# Editing a nanobody against an excisionase-family DNA-binding domain

The starting design is a 124-residue nanobody directed at a DNA-binding domain protein of the excisionase family from Tsukamurella.

Target sequence: MTTTQTNPSTTSDIDELRSRAAISIPRAGEILGISRANAYSLADRGELPSIALGGRRLVPTAALRAMLGVEA

Starting nanobody: QVQLQESGGGLVQAGGSLRLSCTVSGRTYAIGILGWFRQAAGKGREFVAAMDWRSGDTYHTDSVKGRFTISKDSAKNTMYLQMNSLKPEDTAVYYCAHSVTVTGPRSEDKYHNWGQGTQVTVSS

Structure prediction before any mutation:
Amino acid sequence: MTTTQTNPSTTSDIDELRSRAAISIPRAGEILGISRANAYSLADRGELPSIALGGRRLVPTAALRAMLGVEA
Amino acid sequence: QVQLQESGGGLVQAGGSLRLSCTVSGRTYAIGILGWFRQAAGKGREFVAAMDWRSGDTYHTDSVKGRFTISKDSAKNTMYLQMNSLKPEDTAVYYCAHSVTVTGPRSEDKYHNWGQGTQVTVSS
């Protein structure tokens, strides 16, 4: 009964946003429930915050938490 | 993934009413906008109505203004489309769609996940 709810899966994903400073664009898409292609499209449009770090594009988890309304 | 399931379609006479439902499951914390689109036989898919899920702001295409009302039940993660004064021109497959953003609610390309559609047929 609780698995169709957001508790186990959602709690784990939200905990990741609190424990890590940044995540990959594909991982952000998984958390948002959209495709990898959609996640990159949002990043390209500036609708998914991303930063360049070490030759990679990453999503700051603080920005993603703000976007989702799940701040500490 | 976010999953969308439409229901409530059917056959109705012109002037009649129907209420469509769209239930969202999976990652429901990530709802920015939910929208209704429709596609008549042989035509492209067109915007009907949408709701910004957090603010409750609503948007309608001109041809349904005053006749269709969009609403929600947040506890059930369900959006409704109340369709009144139905016309044969409203005959179409109606789709529910989801976006994580709140910009461009009328643009089909802003929506990431789509339901399977529900048929609405309005006889004259």
């Amino acid at each position: 009964m609780t698995t169709t709810q957001t508790n186990p899966s959602t709690t784990s994903d939200i905990d990741e946003l609190r424990s890590r400073a940044a995540i990959s664009i594909p991982r952000a898409g998984e958390i948002l429930g959209i495709s990898r292609a959609n996640a990159y499209s949002l990043a390209d449009r500036g609708e998914l915050p991303s930063i360049a770090l070490g030759g990679r594009r990453l999503v700051p988890t603080a920005a993603l938490r703000a976007m989702l309304g799940v701040e500490a | 993934q976010v999953q969308l399931q439409e229901s409530g379609g059917g056959l109705v006479q012109a002037g009649g009413s129907l209420r469509l439902s769209c239930t969202v499951s999976g990652r429901t914390y990530a709802i920015g906008i939910l929208g209704w689109f429709r596609q008549a036989a042989g035509k492209g898919r067109e915007f009907v109505a949408a709701m910004d899920w957090r603010s409750g702001d609503t948007y309608h295409t001109d041809s349904v203004k005053g006749r269709f009302t969009i609403s929600k039940d947040s506890a059930k993660n369900t959006m409704y489309l109340q369709m009144n004064s139905l016309k044969p021109e409203d005959t179409a497959v109606y789709y529910c769609a989801h976006s994580v953003t709140v910009t461009g609610p009328r643009s089909e390309d802003k929506y990431h996940n789509w339901g399977q559609g529900t048929q609405v047929t309005v006889s004259s």

Every structure and outcome here comes from computation, and none has been measured. Numbering runs sequentially along each chain, without an antibody numbering scheme.

The nanobody sits on a partly hydrophobic, largely helical surface. In CDR1, R27 forms a salt bridge with target D13, Y29 lies against target T10, I31 and L68, and A30 meets target L32. R54 of CDR2 hydrogen-bonds to the backbone of target M67. In CDR3, V100 and H112 together cover target L32, I34, L42 and M67, while N113 hydrogen-bonds to the backbone of target G33. Binder T101, T103 and K110 gather around target E47.

## Step 1: R27Q

The CDR1 edit R27Q is favored by the calculation. Glutamine gives up the salt bridge with target D13 and the contact with I31, keeps the hydrogen bond to the target's E30 backbone, and settles against its L32 and G33. Binder Q1 now reaches target I34 and binder V2 makes a backbone hydrogen bond with target G33, although binder T103 loses its bond to target E47. The shorter side chain may let the N-terminus approach more closely. This becomes the best design so far.

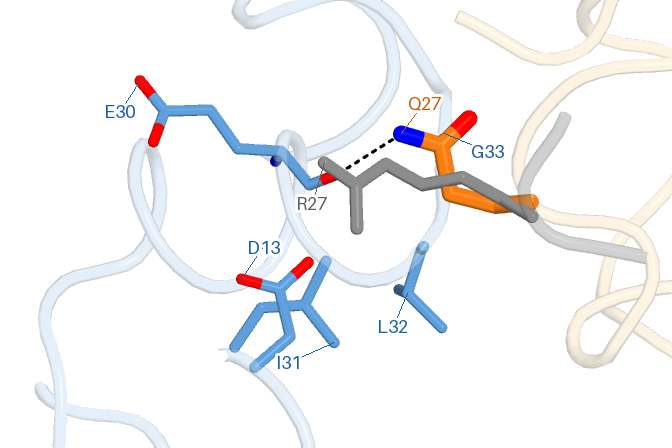
R27Q near target D13, E30, L32 and G33, with the old side chain gray, the new one orange and target residues blue. In every panel, a dashed line is a polar contact in that particular model; the description keeps to bonds found in a majority of the models.

## Step 2: R54K, T101G

Combining R54K in CDR2 with T101G in CDR3 is predicted to be strongly deleterious. R54 only grazes target A66 through G69 at this stage, while T101 rests on target E47. Glycine removes that side chain and may loosen the loop, but the variant has no reliable placement from which to judge. Neither edit is kept.

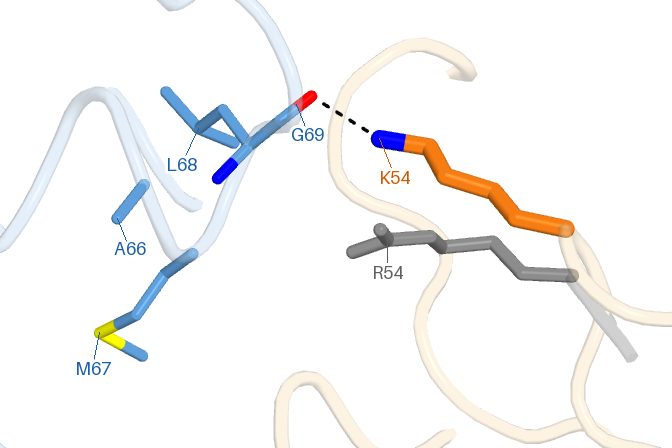
R54K beside target A66, M67, L68 and G69.

## Step 3: Y29N, T101I, D109A

The set Y29N, T101I and D109A is far inferior by the score and is dropped. No dependable complex emerges. Asparagine lacks the ring that covers target T10, I31 and L68, and isoleucine removes a hydroxyl beside target E47, so either could be costly. Binder D109 has no steady contact to lose.

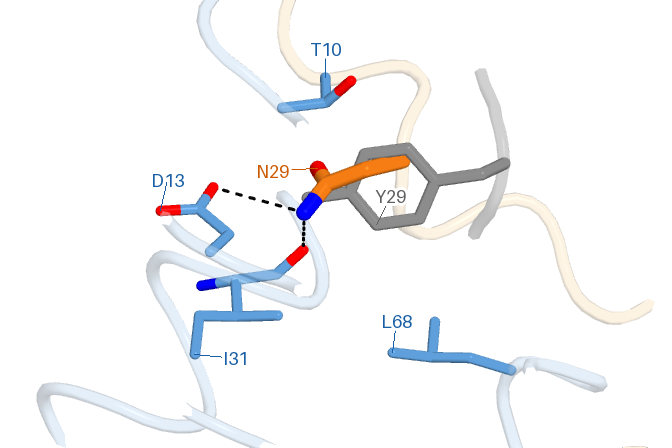
Y29N with target T10, I31 and L68.

## Step 4: T103I

On its own, T103I is predicted to be neutral. Threonine at this CDR3 position only brushes target E47, whereas isoleucine lies against it. Nonpolar contact with a charged residue apparently adds little, and T103 stays.

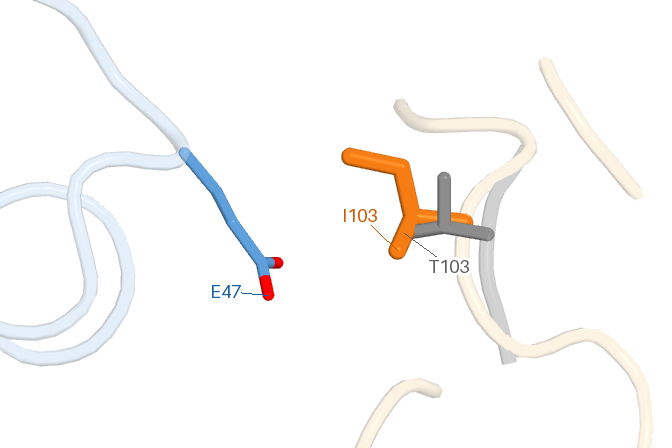
T103I next to target E47.

## Step 5: G32I, H112F

The calculation disfavors the pair G32I and H112F. Phenylalanine meets the same target residues as histidine (I34, N38 and L42), and the new CDR1 isoleucine just reaches target M67 and L68. Binder Y29 gains target D13, but Q27 leaves target L32 and V100 leaves target M67. Added bulk may shift the loops off the hydrophobic surface. Both edits are discarded.

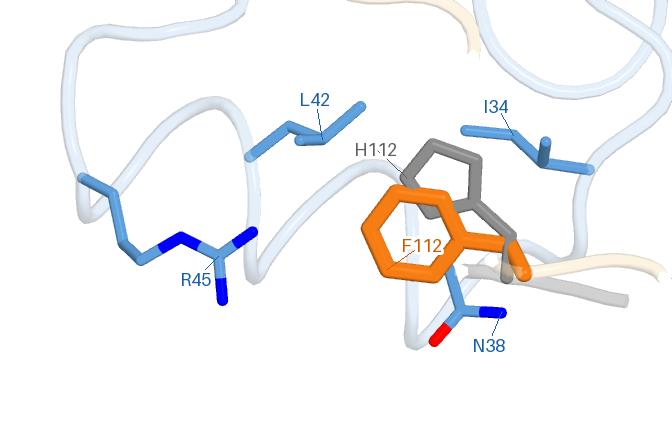
H112F among target I34, N38 and L42.

## Step 6: T101S, T103G, K110D

Together, T101S, T103G and K110D are level with the best design so far by the score. Binder K110 pairs with target E47 but lies near the like charge of target R45. Aspartate switches partners and pairs with R45, while binder S101 hydrogen-bonds to E47 and binder R106 forms a salt bridge with it. G103 makes no steady contact, and V100 gains target L42. One charge arrangement seems to substitute for another, and the edits are not retained.

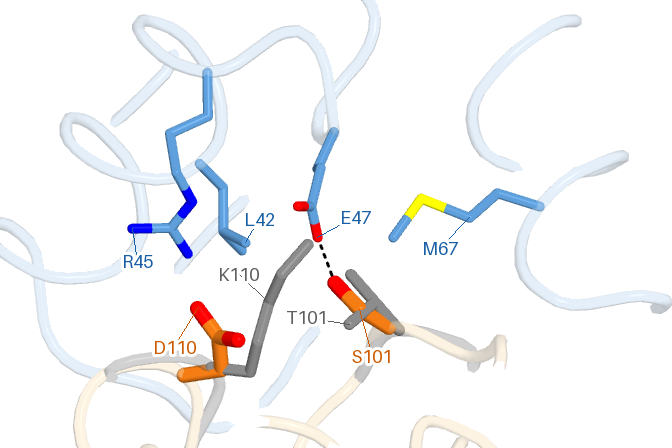
T101S and K110D near target R45 and E47.

## Step 7: Y29F, K110F, H112N

A large loss is predicted for Y29F, K110F and H112N, which are set aside. The edits remove the tyrosine hydroxyl, the charge that pairs with target E47, and the ring against target I34 and L42. The variant cannot be placed with confidence, so their separate costs are unknown.

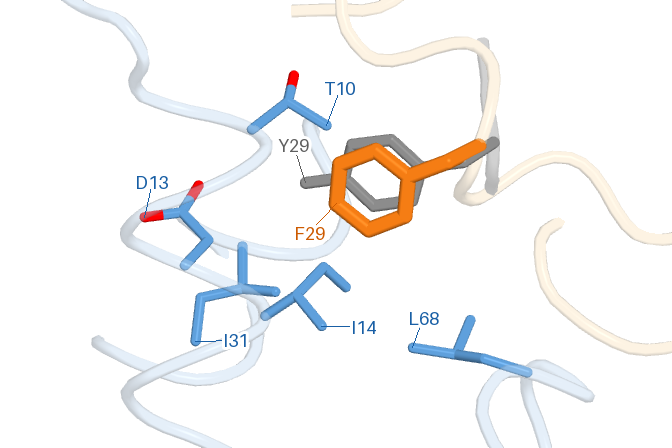
Y29F near target T10, I31 and L68.

## Step 8: A30V, R54N

A30V with R54N is strongly disfavored by the calculation. Binder A30 sits against target L32, where a branched side chain may not fit, and asparagine shortens the reach from CDR2 toward target M67. Without a trustworthy pose, both explanations are tentative. Neither edit carries forward.

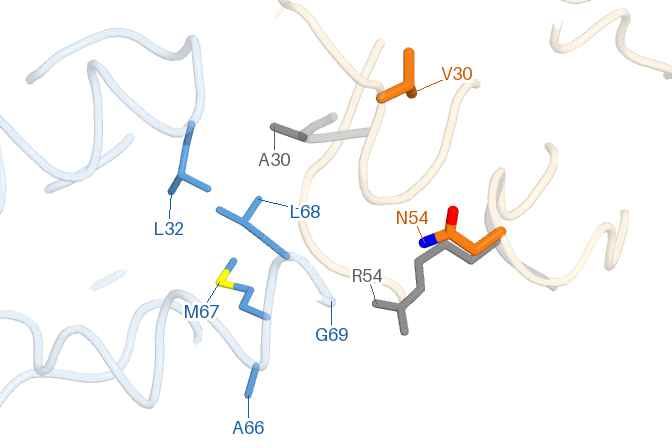
A30V and R54N near target L32 and M67, with the variant laid onto the earlier design's pose.

## Step 9: V100Y, T101S

By the score, V100Y with T101S is much inferior and is rejected. The model finds no convincing arrangement. Serine at 101 was tolerated in step 6, albeit with other edits, so suspicion falls on the large tyrosine replacing a valine that nestles against target L32 and M67.

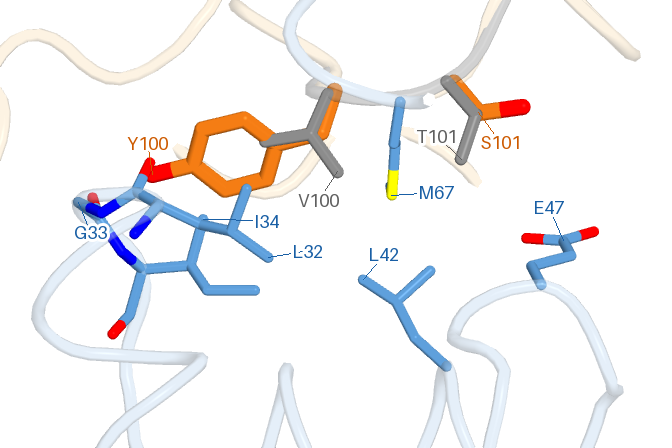
V100Y and T101S near target L32, E47 and M67, with the variant overlaid on the earlier design's pose.

## Step 10: Q27R, T28I, H112L

The edits Q27R, T28I and H112L are predicted to be highly deleterious and are dropped. The docking becomes uncertain. Arginine undoes the gain of step 1, but the starting design docked with it, which suggests a further cost. Leucine changes the shape offered to target I34, N38 and L42, while binder T28 has no steady contact.

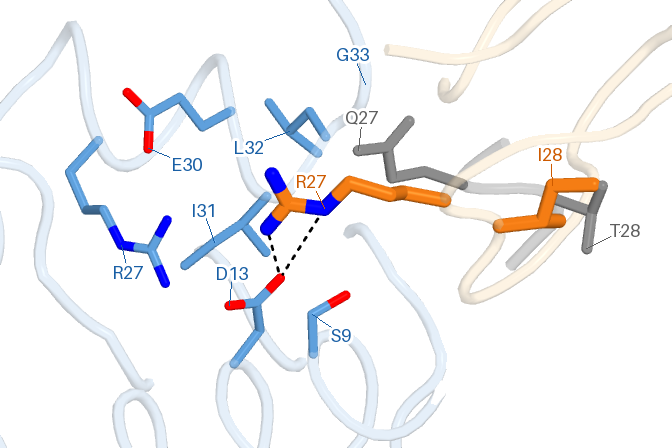
Q27R and T28I near target D13, E30 and I31.

## Step 11: Y29F

Made alone, Y29F is disfavored by the calculation. The ring still lies against target T10, I31 and L68 and adds I14, and binder R54 gains contact with target L68. However, the hydrogen bond to the target's I31 backbone disappears. That bond appears to be worth more than the extra packing, so tyrosine stays.

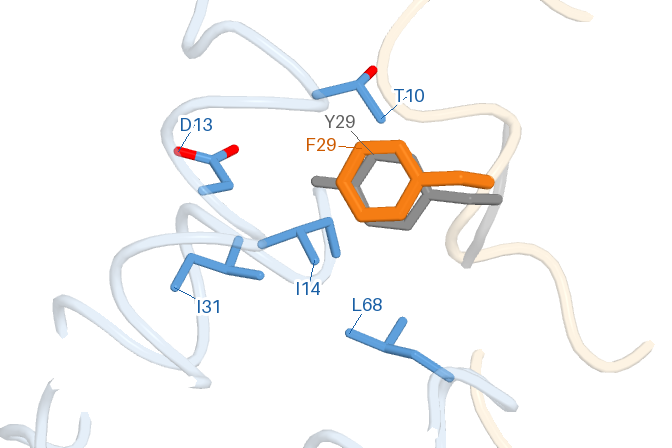
Y29F against target T10, I14, I31 and L68.

## Step 12: G32S, K110R

The combination of G32S and K110R is predicted to be beneficial. Arginine keeps the salt bridge with target E47 and also lies against target R45 despite their like charges, as flat guanidinium groups can. Binder V100 gains target I34, and T101 hydrogen-bonds to target E47. Binder S32 makes no steady contact but could stiffen CDR1, so the credit cannot be divided. Both edits enter the best design so far.

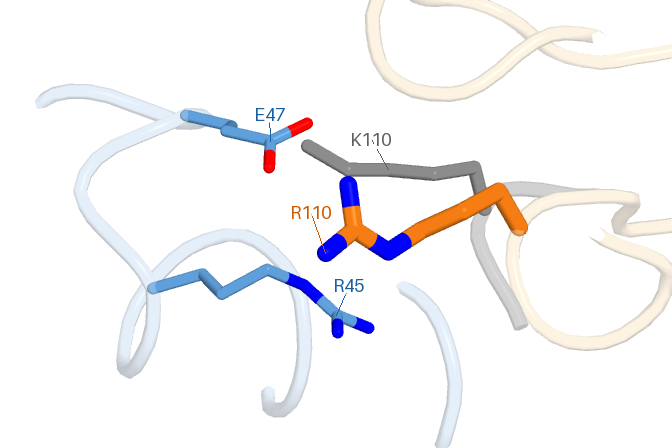
K110R beside target R45 and E47.

## Step 13: D52N, T103I

D52N with T103I is neither favored nor disfavored by the calculation. CDR2 position 52 has no steady target contact with either side chain. Isoleucine again rests on target E47, while binder T101 loses its hydrogen bond to that residue, perhaps an even exchange. The pair is not kept.

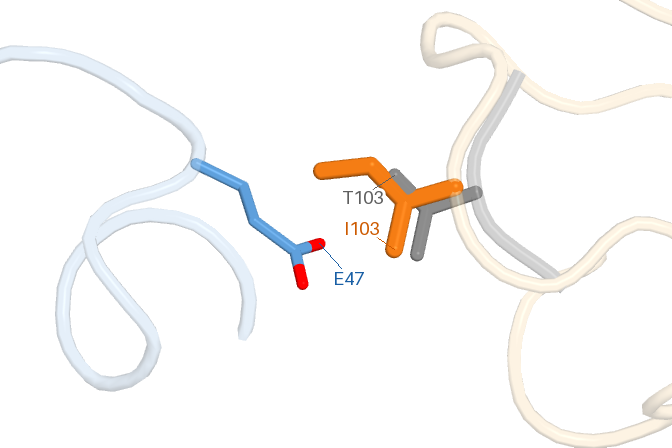
T103I alongside target E47.

## Step 14: T101V, T103I, R110Y

The CDR3 edits T101V, T103I and R110Y are far inferior by the score. They remove both the hydroxyl and the positive charge that engage target E47, and no credible pose remains. Since T103I has been tolerated, leaving the glutamate without these partners is the likelier cause. The set is discarded.

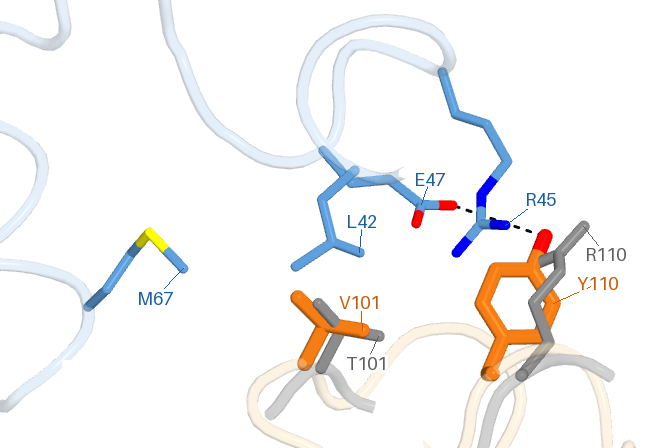
R110Y and T101V near target R45 and E47.

## Step 15: A30L, T103Q, N113H

The calculation heavily disfavors A30L, T103Q and N113H, and none is kept. Leucine may crowd target L32, and histidine may not reproduce the hydrogen bond from binder N113 to the target's G33 backbone. Binder T103 has only a glancing contact with target E47 to lose. The pose is too uncertain to separate these effects.

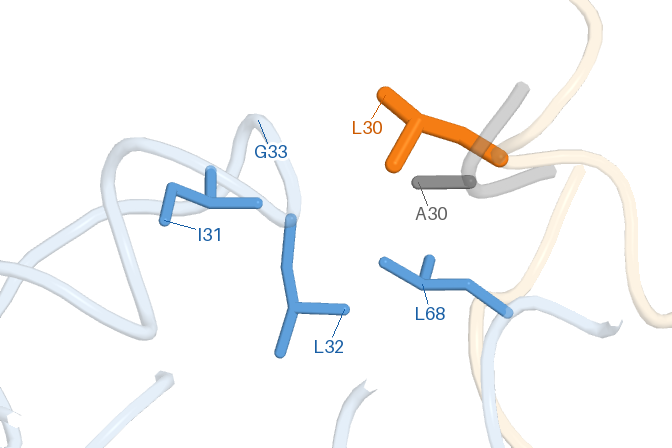
A30L near target I31, L32 and G33.

## Step 16: Q27N, V100M, H112T

Q27N, V100M and H112T are together predicted to be severely deleterious, and are rejected. The complex is no longer well defined. Asparagine may be too short to reach the target's E30 backbone, methionine lengthens the side chain facing target I34 and M67, and threonine offers target N38 and L42 less surface than histidine.

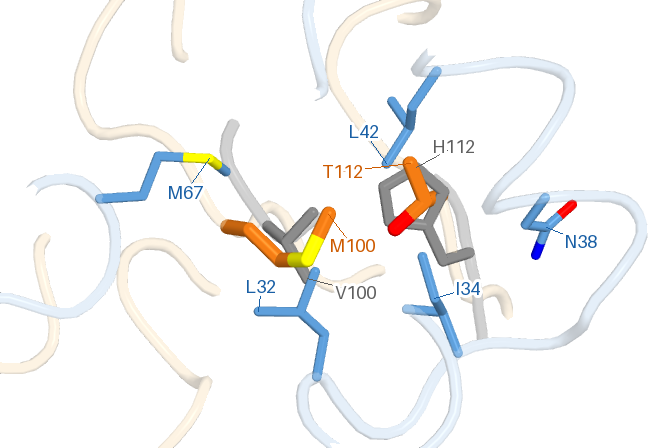
V100M and H112T among target I34, N38, L42 and M67.

## Step 17: V102A, T103I, D109W

The CDR3 edits V102A, T103I and D109W are superior by the score. Tryptophan lies against target R45, which the aspartate did not steadily contact, and an aromatic ring suits an arginine neighbor. I103 rests on target E47, and A102, like the valine before it, has no steady contact. In exchange, binder V100 leaves target I34, T101 loses its hydrogen bond to target E47, and R110 no longer leans on target R45.

Because T103I was neutral earlier, W109 is a plausible source of the gain, though it is never tested alone. All three edits join the best design so far.

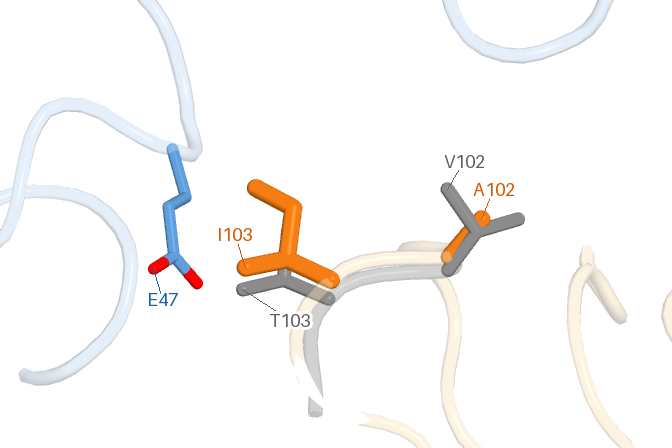
T103I and V102A, with target E47.

## Step 18: Q27R, T101P, H112S

A steep decline is predicted for Q27R, T101P and H112S, which leave the binder without a clear placement. Arginine again displaces the glutamine that fits against target L32 and G33, and serine gives up the ring facing target I34 and L42. Binder T101 now only skims the target, but proline could distort CDR3. The edits are dropped.

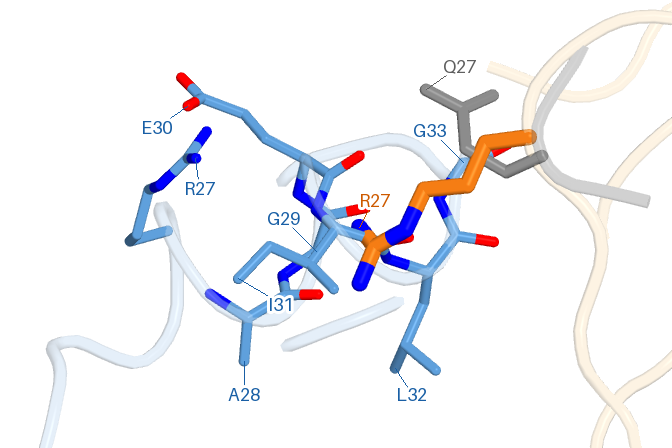
Q27R near target E30, L32 and G33, with the variant superimposed on the earlier design's pose.

## Step 19: V100I, T101I

The pair V100I and T101I is strongly disfavored by the calculation. I100 keeps target L32 and gains I34 and L42 but loses M67. I101 stays as marginal as the threonine, and binder I103 comes away from target E47. Extra bulk may displace CDR3, although these modest contact changes do not explain so large a loss. Neither edit is kept.

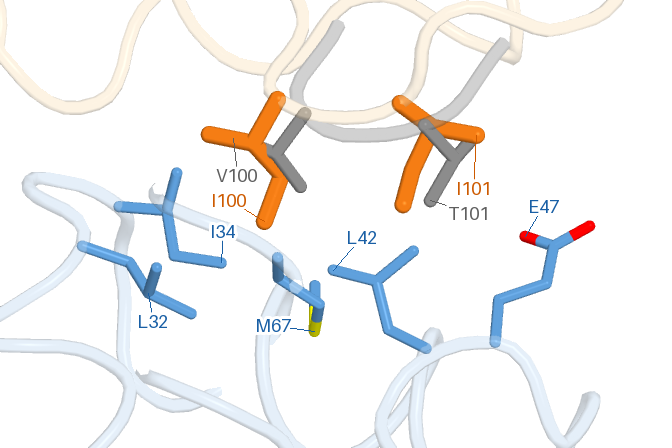
V100I and T101I near target L32, I34, L42, E47 and M67.

## The resulting design

The best design overall is that of step 17, carrying R27Q, G32S, V102A, T103I, D109W and K110R. It is far superior to the start by the score, and its predicted interface is moderately confident.

Final nanobody: QVQLQESGGGLVQAGGSLRLSCTVSGQTYAISILGWFRQAAGKGREFVAAMDWRSGDTYHTDSVKGRFTISKDSAKNTMYLQMNSLKPEDTAVYYCAHSVTAIGPRSEWRYHNWGQGTQVTVSS

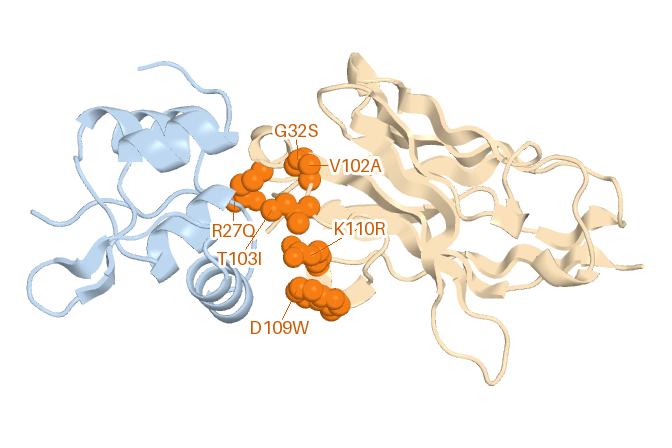
The whole final complex, with the target pale blue, the binder pale orange and side chains that differ from the start as orange spheres.

## What this target wants from a binder

Along target E30 to G33, the predictions favor hydrogen bonds to the backbone, supplied by binder V2, Q27, Y29 and N113. Single edits give the firmest lessons: glutamine is preferred to arginine at 27, despite the lost salt bridge, and tyrosine to phenylalanine at 29.

Over target L32, I34, L42 and M67, they favor compact side chains at binder A30 and V100, with histidine at 112. Every variant that enlarges the first two or replaces the histidine fares worse, although each carries other edits.

At target R45 and E47, they favor a charged residue at binder 110 and a small hydroxyl-bearing one at 101. The best arrangement found combines T101 and R110 with W109 against the target arginine, while position 103 is more forgiving. The edits to avoid, on these predictions, are those that add bulk against the hydrophobic surface, remove a hydrogen bond to the target backbone or strip target E47 of its polar partners.